Scientist: What is the target, and where is its binding site?

Colleague: It is a DUF7882 domain-containing protein from Leifsonia xyli, possibly just one domain of it. The site spans two helical stretches, plus a loop and the start of a strand.

Scientist: The target sequence is MGTLQIGSTARIELDDMELEQLRVAMGVKLRCREMFAVSWTEQTQRGASEQSVLVGPGQPLLFSFDSCERPKTDRARVGELLGAASTLSGMRIETSPKPVRRSTRTDVGAAR

The binder is a nanobody, numbered sequentially along its chain, and it starts as EVQLVESGGGLVQAGGSLRLSCVASGITLSSSSVAWYRQPPGNERDWVATIFRRETFYADSVKGRFTVSRDNAKNTLYLQMNSLEPEDTATYYCWDGRSKIWGQGTLVTVSS

Modelled complex:
């Protein structure tokens, strides 16, 4: 899992492949000095929470990759992100499900 | 006054080609990320293609058939559409990411 940090207030965990596509797409918009929204769903114990932040020129962005291998650019995904940036909801980050995979439980739950 | 004016739409048979133009005034397209979107009848506006400097990005549905380009001297954005399919029927809009201005659109109808 890599990490995208937006300013000092948002830190998003996502796989390195999605992180690379965001780096490219955000780079295009920021080199144009454009402002755009970024949104994602944060999973909590009690359900999904929608998050949104405005990203603009001069805001520090930190892309921390988990692997030393360079992810490939997926130009179709980059294009989707660029296309979405023109909308009010902006670029939609696809967060990974939690990586923990538990073994199958044999315990029969009580209906309660 | 900022304006984007699309032209070149019309009726074409499946397998045919059209070239759309978007002429800008009051802004300089070469300093922006500029894009084509399309709105099929009764549907939402979908992203088609983006150009920034020399980088181009395409939706999967048009990759290999459509080519976006820009003529900086004429301040004009182009969309070359080849191998048109009935699913390409839509009103096509150009969009400027810096000014956040839409054109009025040009209708493309692809008959089978």
């Amino acid at each position: 899992m890599g990490t995208l940090q937006i300013g000092s207030t948002a830190r998003i965990e996502l796989d390195d492949m999605e992180l690379e596509q965001l780096r490219v797409a955000m780079g295009v918009k920021l080199r144009c000095r454009e402002m755009f929204a970024v949104s994602w769903t944060e999973q909590t114990q009690r359900g999904a929470s929608e998050q949104s932040v405005l990203v603009g020129p001069g805001q520090p962005l930190l892309f921390s990759f988990d692997s030393c291998e360079r992810p490939k650019t997926d130009r179709a995904r980059v294009g989707e992100l660029l296309g979405a940036a023109s909308t009010l909801s902006g670029m939609r980050i696809e967060t990974s499900p939690k990586p923990v995979r538990r073994s199958t439980r044999t315990d029969v739950g009580a209906a309660r | 006054e900022v304006q984007l004016v699309e032209s070149g739409g019309g009726l074409v048979q499946a397998g045919g080609s059209l070239r759309l133009s978007c002429v800008a005034s009051g802004i300089t397209l070469s300093s922006s990320s500029v894009a084509w979107y399309r709105q099929p009848p009764g549907n939402e506006r979908d992203w088609v293609a983006t150009i920034f400097r020399r980088e181009t990005f395409y939706a999967d549905s048009v990759k290999g058939r459509f080519t976006v380009s820009r003529d900086n001297a004429k301040n004009t954005l182009y969309l070359q559409m080849n191998s048109l399919e009935p699913e390409d029927t839509a009103t096509y809009y150009c969009w400027d990411g810096r000014s956040k201005i839409w054109g009025q659109g040009t209708l493309v109808t692809v008959s089978s």

What holds them together?

Colleague: The structures are model-generated, and every binding effect is a prediction drawn from them, not a measurement. The binder's Ser33 hydrogen-bonds to target Lys29 and Glu34, and its Lys100 to the backbone of target Met35. Binder Tyr37, Trp47, Phe57 and Trp95 lie along the target helix running from Arg75 to Ser86.

Scientist: Take L29I, in CDR1. The binder's Leu29 has no consistent target contact.

Colleague: The predicted effect is negative, with no reliable placement on the target. Contacts don't explain this, though branching near the backbone might disturb the loop.

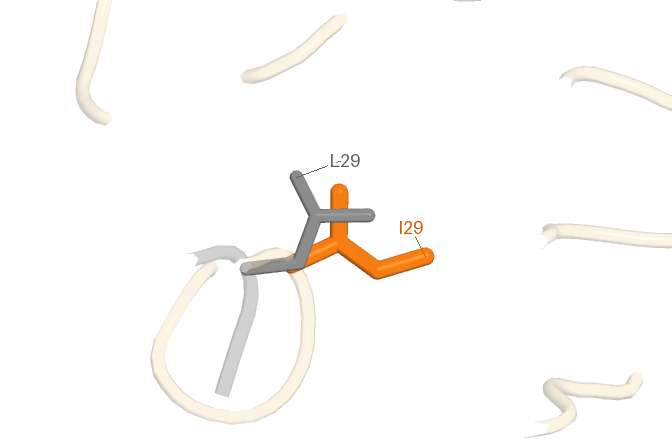
L29I, with no target residue near enough to draw; close-ups show old side chains in gray, new ones in orange and target residues in blue. These views use one predicted model apiece and draw its polar contacts as dashes; the discussion ignores those that don't recur across predictions.

Scientist: What about R98Y? In CDR3, Arg98 brushes the target's Cys32, Arg33 and Glu34.

Colleague: It comes out behind in the prediction, and its binding position is uncertain. A rigid ring may suit this polar loop less than a flexible chain does.

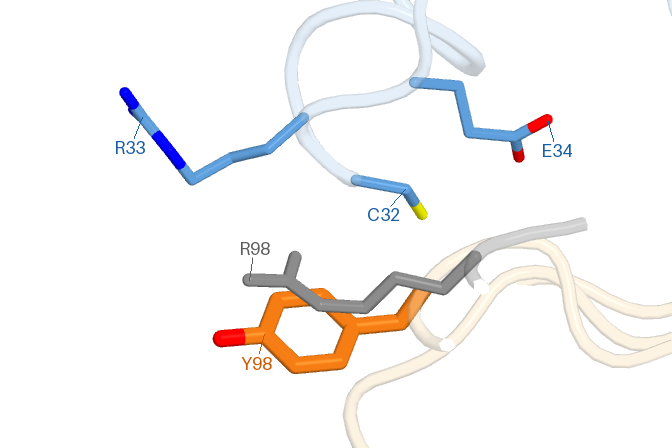
R98Y beside target Cys32, Arg33 and Glu34.

Scientist: And R98W, replacing that same lightly touching arginine?

Colleague: The predicted effect is negative, again without a dependable pose. Aromatic bulk seems unwelcome here, so the parent sequence keeps arginine.

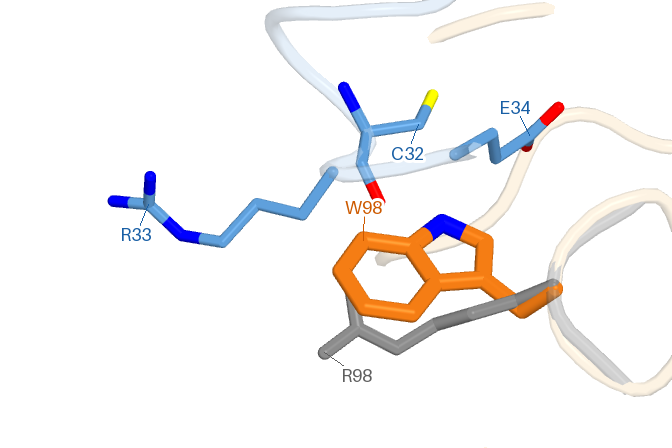
R98W, overlaid on the parent's pose, with target Cys32, Arg33 and Glu34.

Scientist: Trp95 in CDR3 rests against target Ser86. What does W95Q do?

Colleague: The prediction is about level. Gln95 hydrogen-bonds to Ser86's side chain and backbone. The binder also gains contacts from Phe57 to target Gly79 and from Arg98 to target Glu34, plus a hydrogen bond from Lys100 to target Ala85's backbone. Polar bonding may simply offset the lost ring, and the change isn't kept.

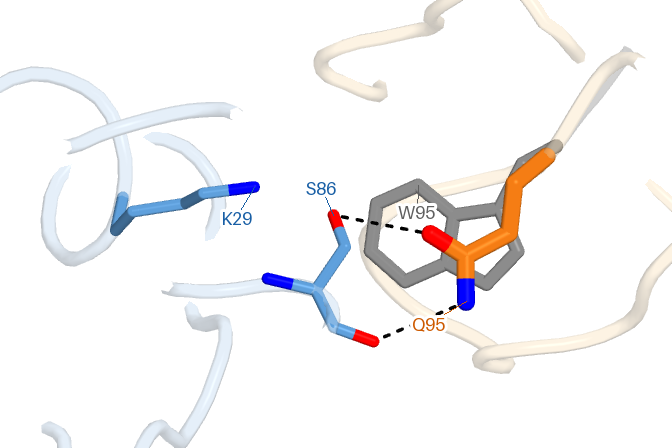
W95Q with target Lys29 and Ser86.

Scientist: Consider S32A. Ser32, in CDR1, grazes the target's Cys32 and Glu34.

Colleague: This candidate falls behind in the prediction and has no clear placement. The hydroxyl may matter more than its faint contacts suggest.

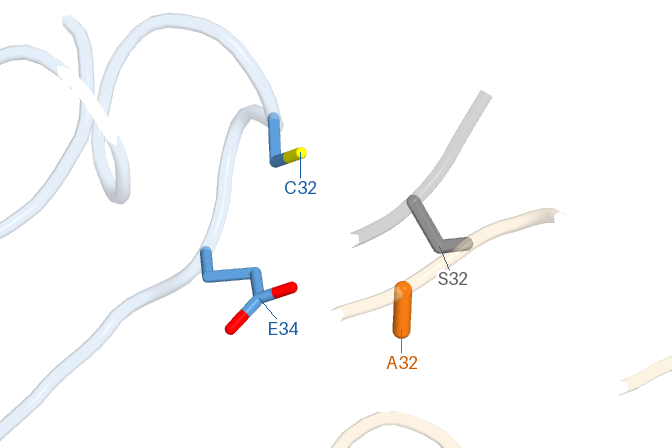
S32A near target Cys32 and Glu34.

Scientist: In CDR2, Phe52 lies against target Val28, Arg31 and Cys32. How does F52V fare?

Colleague: It comes out ahead in the prediction and becomes the parent sequence. Val52 keeps only the Val28 contact, but binder Tyr37 now nestles against target Ser86, binder Phe57 reaches target Gly79, and Arg98's backbone hydrogen-bonds to target Glu34. Removing the ring may let the surrounding surface settle closer.

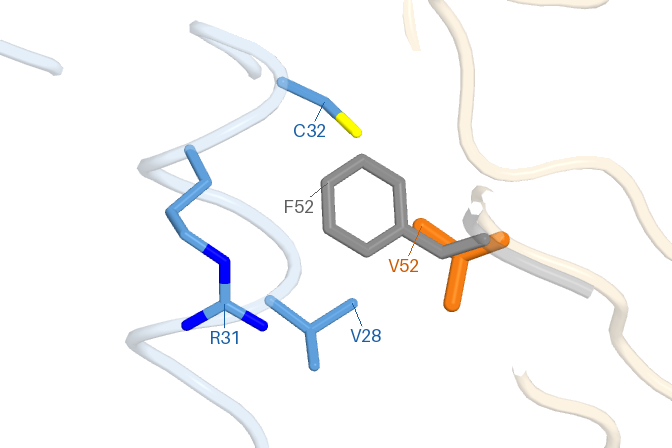
F52V facing target Val28, Arg31 and Cys32.

Scientist: What about G97A? Gly97 in CDR3 just skims target Lys29 and Glu34.

Colleague: The predicted effect is strongly negative, and no convincing complex emerges. There may be no room for even a methyl group, or the loop may need glycine's backbone freedom.

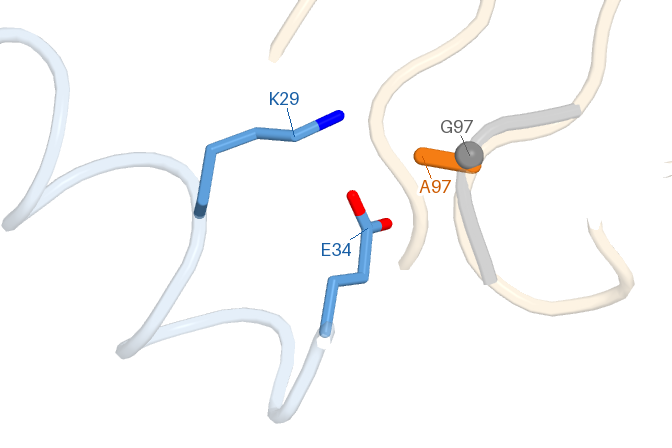
G97A, overlaid on the parent's pose, with target Lys29 and Glu34.

Scientist: And S32T/T50G? Binder Ser32 grazes target Cys32 and Glu34, while Thr50 in CDR2 brushes target Leu82.

Colleague: The pair lands far behind in the prediction, with its pose unresolved. Added bulk in CDR1 or lost support in CDR2 could be responsible, but the two can't be separated.

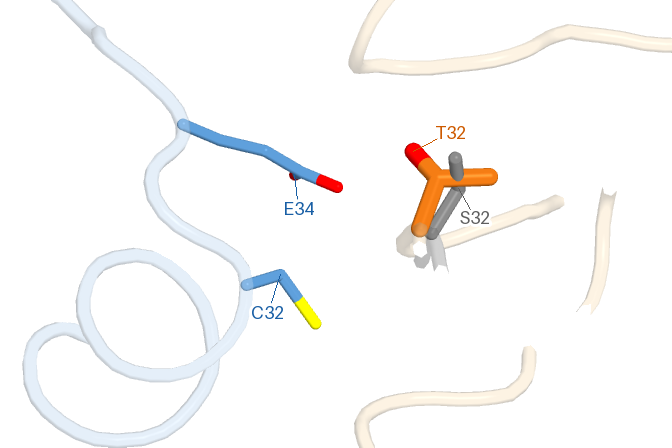
S32T, overlaid on the parent's pose, with target Cys32 and Glu34.

Scientist: How about F57Y/R98W? Phe57 in CDR2 covers target Arg75, Val78, Gly79 and Leu82. Arg98 leans on target Glu34 and bonds to it through its own backbone.

Colleague: Together, their predicted effect is negative. Tyr57 loses the Arg75 contact, while Trp98 touches target Arg33 and Glu34 without the hydrogen bond. Tryptophan's earlier showing makes it a suspect, though this pair alone can't settle that.

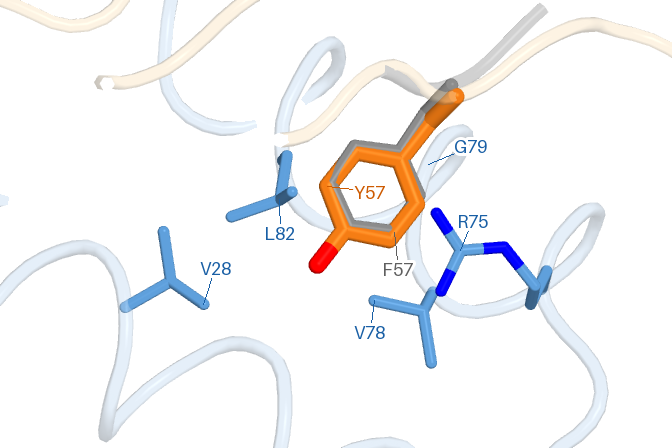
F57Y among target Val28, Arg75, Val78, Gly79 and Leu82.

Scientist: What if R98N replaces that arginine, with its contact and backbone bond to target Glu34?

Colleague: It comes out behind in the prediction. Asn98 still touches Glu34, but the bond disappears, as does binder Tyr37's snug fit against target Ser86. A short side chain may hold the loop in place less well.

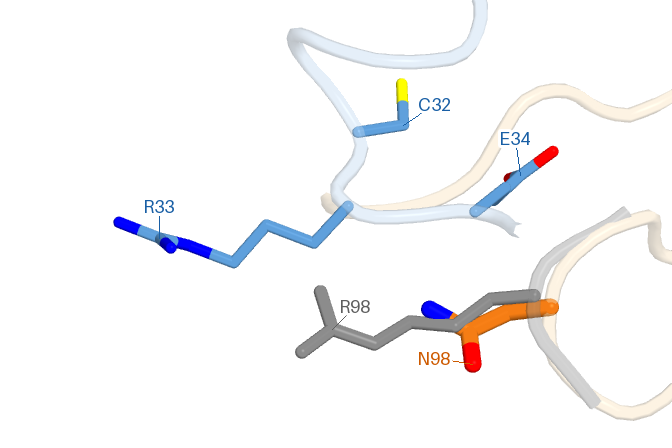
R98N beside target Cys32, Arg33 and Glu34.

Scientist: Now S32A with Val52 in place. Binder Ser32 still only grazes target Cys32 and Glu34.

Colleague: Here too the predicted effect is negative. Ala32 has no lasting target contact, and both binder Ser33 and Arg98's backbone lose a hydrogen bond to target Glu34. Serine may help position those neighbours.

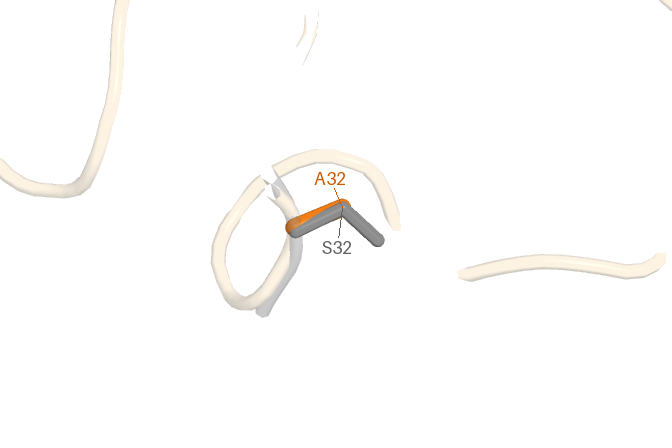
S32A, with the parent overlaid on the new pose and no target residue near enough to draw.

Scientist: What about F57L, where the ring covers target Arg75, Val78, Gly79 and Leu82?

Colleague: The prediction puts it far behind, with no trustworthy placement. Leucine is hydrophobic too, but probably can't replace a broad, flat ring against this helix.

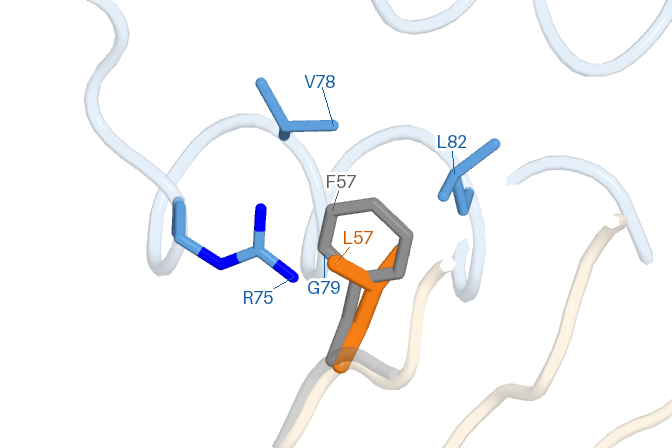
F57L, overlaid on the parent's pose, with target Arg75, Val78, Gly79 and Leu82.

Scientist: And F57Y alone, at that same patch of helix?

Colleague: The predicted effect is positive, making this the parent sequence. Tyr57 retains the same contacts. They don't explain the gain, though the hydroxyl may suit the patch's polar edge. This also points to R98W as the burden in the earlier pair.

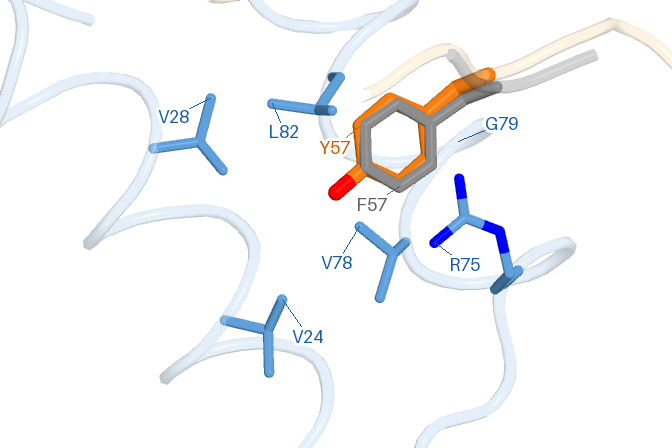
F57Y among target Val24, Val28, Arg75, Val78, Gly79 and Leu82.

Scientist: Binder Val52 rests on target Val28. What does V52I do?

Colleague: It comes out far behind in the prediction. Ile52 adds a contact with target Leu82, and binder Trp47 reaches target Glu80. Arg98 trades its backbone bond to target Glu34 for a bond to the backbone of target Cys32. The extra carbon may shift the fit, although size alone hardly explains so large a drop.

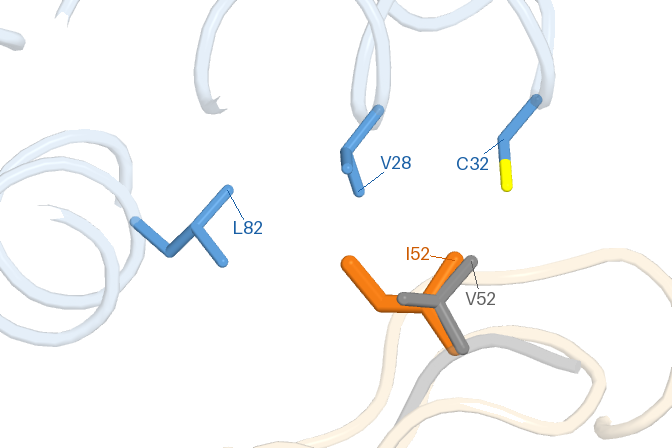
V52I with target Val28, Cys32 and Leu82.

Scientist: Consider L29I/S31G in CDR1. Leu29 has no regular target contact, and Ser31 brushes target Cys32.

Colleague: The pair comes out ahead in the prediction, and both changes enter the parent sequence. Their own contacts are unchanged, while binder Trp47 gains one with target Glu80. Glycine might let the loop accommodate isoleucine, but S31G is never assessed alone, and L29I's earlier setback comes from a different background.

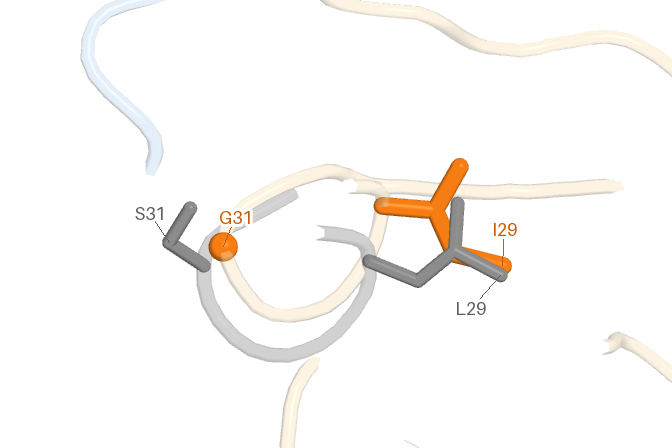
S31G and L29I, with no target residue near enough to draw.

Scientist: What about V52A, replacing the valine that rests on target Val28?

Colleague: Its predicted effect is positive, so it is carried forward. Ala52 only skims target Val28 and Cys32. Binder Arg53 moves near target Arg31, normally an unfavourable meeting of like charges. A small residue at 52 may allow a closer overall fit that outweighs this.

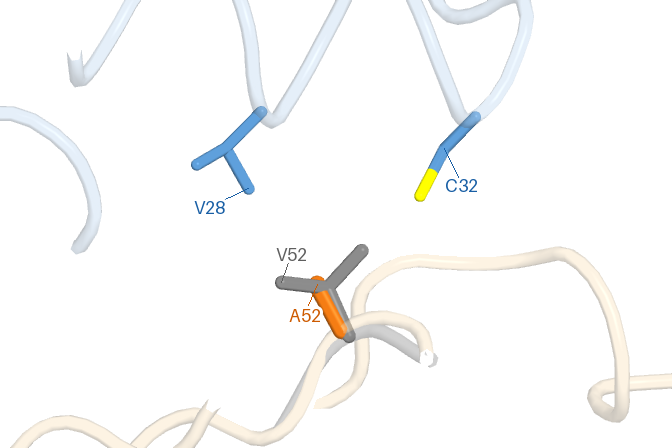
V52A, with the parent overlaid on the new pose, near target Val28 and Cys32.

Scientist: And G97T? Binder Gly97 lightly touches target Lys29 and Glu34.

Colleague: The predicted effect is sharply negative, and the binder finds no well-defined position. As with alanine, crowding or a strained backbone could be the cause.

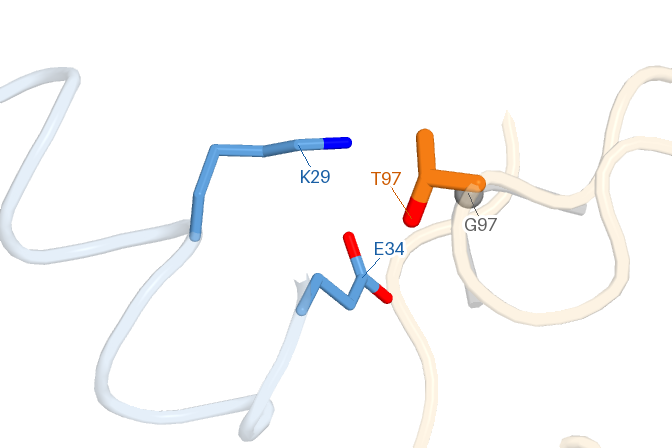
G97T, overlaid on the parent's pose, with target Lys29 and Glu34.

Scientist: How does G31Y/R98Q fare? Binder Gly31 brushes target Cys32. Arg98 bonds to that cysteine's backbone, and has both its contact and its backbone bond with target Glu34.

Colleague: The prediction is essentially unchanged, so the parent sequence stays. Tyr31 still only brushes Cys32. Gln98 loses the bond to Cys32 but keeps both Glu34 interactions. A long, flexible polar chain may suffice without a charge, though the two changes could be offsetting each other.

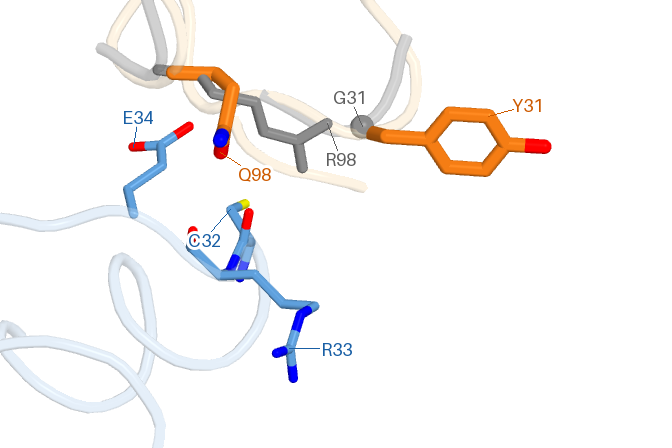
R98Q and G31Y with target Cys32, Arg33 and Glu34.

Scientist: Which design is best overall?

Colleague: The one carrying L29I/S31G/F52A/F57Y. It comes out far ahead of the start in the prediction, with a confidently modelled interface. Its sequence is EVQLVESGGGLVQAGGSLRLSCVASGITISGSSVAWYRQPPGNERDWVATIARRETYYADSVKGRFTVSRDNAKNTLYLQMNSLEPEDTATYYCWDGRSKIWGQGTLVTVSS

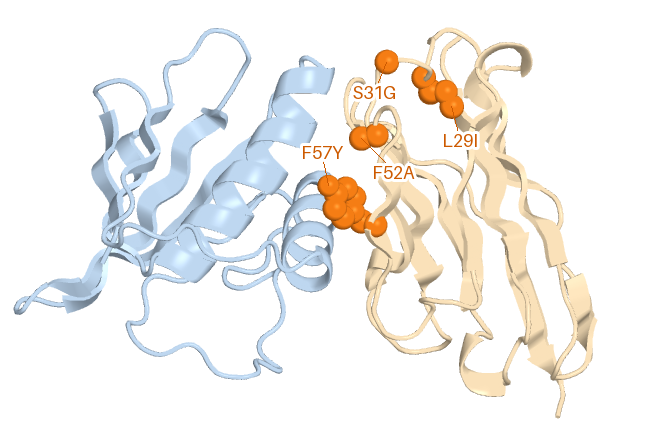
The final complex, with the target in pale blue, the binder in pale orange and side chains that differ from the start as orange spheres.

Scientist: So what does this target want from a binder?

Colleague: The predictions favour aromatic cover along its helix from Arg75 to Ser86. At binder position 57, tyrosine does best, spanning target Val28, Arg75, Val78, Gly79 and Leu82. Binder Tyr37, Trp47, Trp95 and Trp102 cover the stretch from target Gly79 to Ser86, although glutamine does about as well at 95.

The target's loop takes polar partners. Binder Ser33 bonds to target Lys29 and Glu34, Arg98 to target Cys32 and Glu34, and Lys100 to target Met35. Nearby, binder Glu55 forms a salt bridge with target Arg31. Positions such as 33, 37, 47, 55 and 100 are never varied, so their importance rests on modelled contacts alone.

Elsewhere on the binder, the predictions favour alanine at 52, glycine at 97, serine at 32 and a long, flexible polar residue at 98, with Ile29 supported only alongside Gly31. They argue against isoleucine or phenylalanine at 52, leucine at 57, alanine at 32, an added side chain at 97, and aromatic rings or asparagine at 98.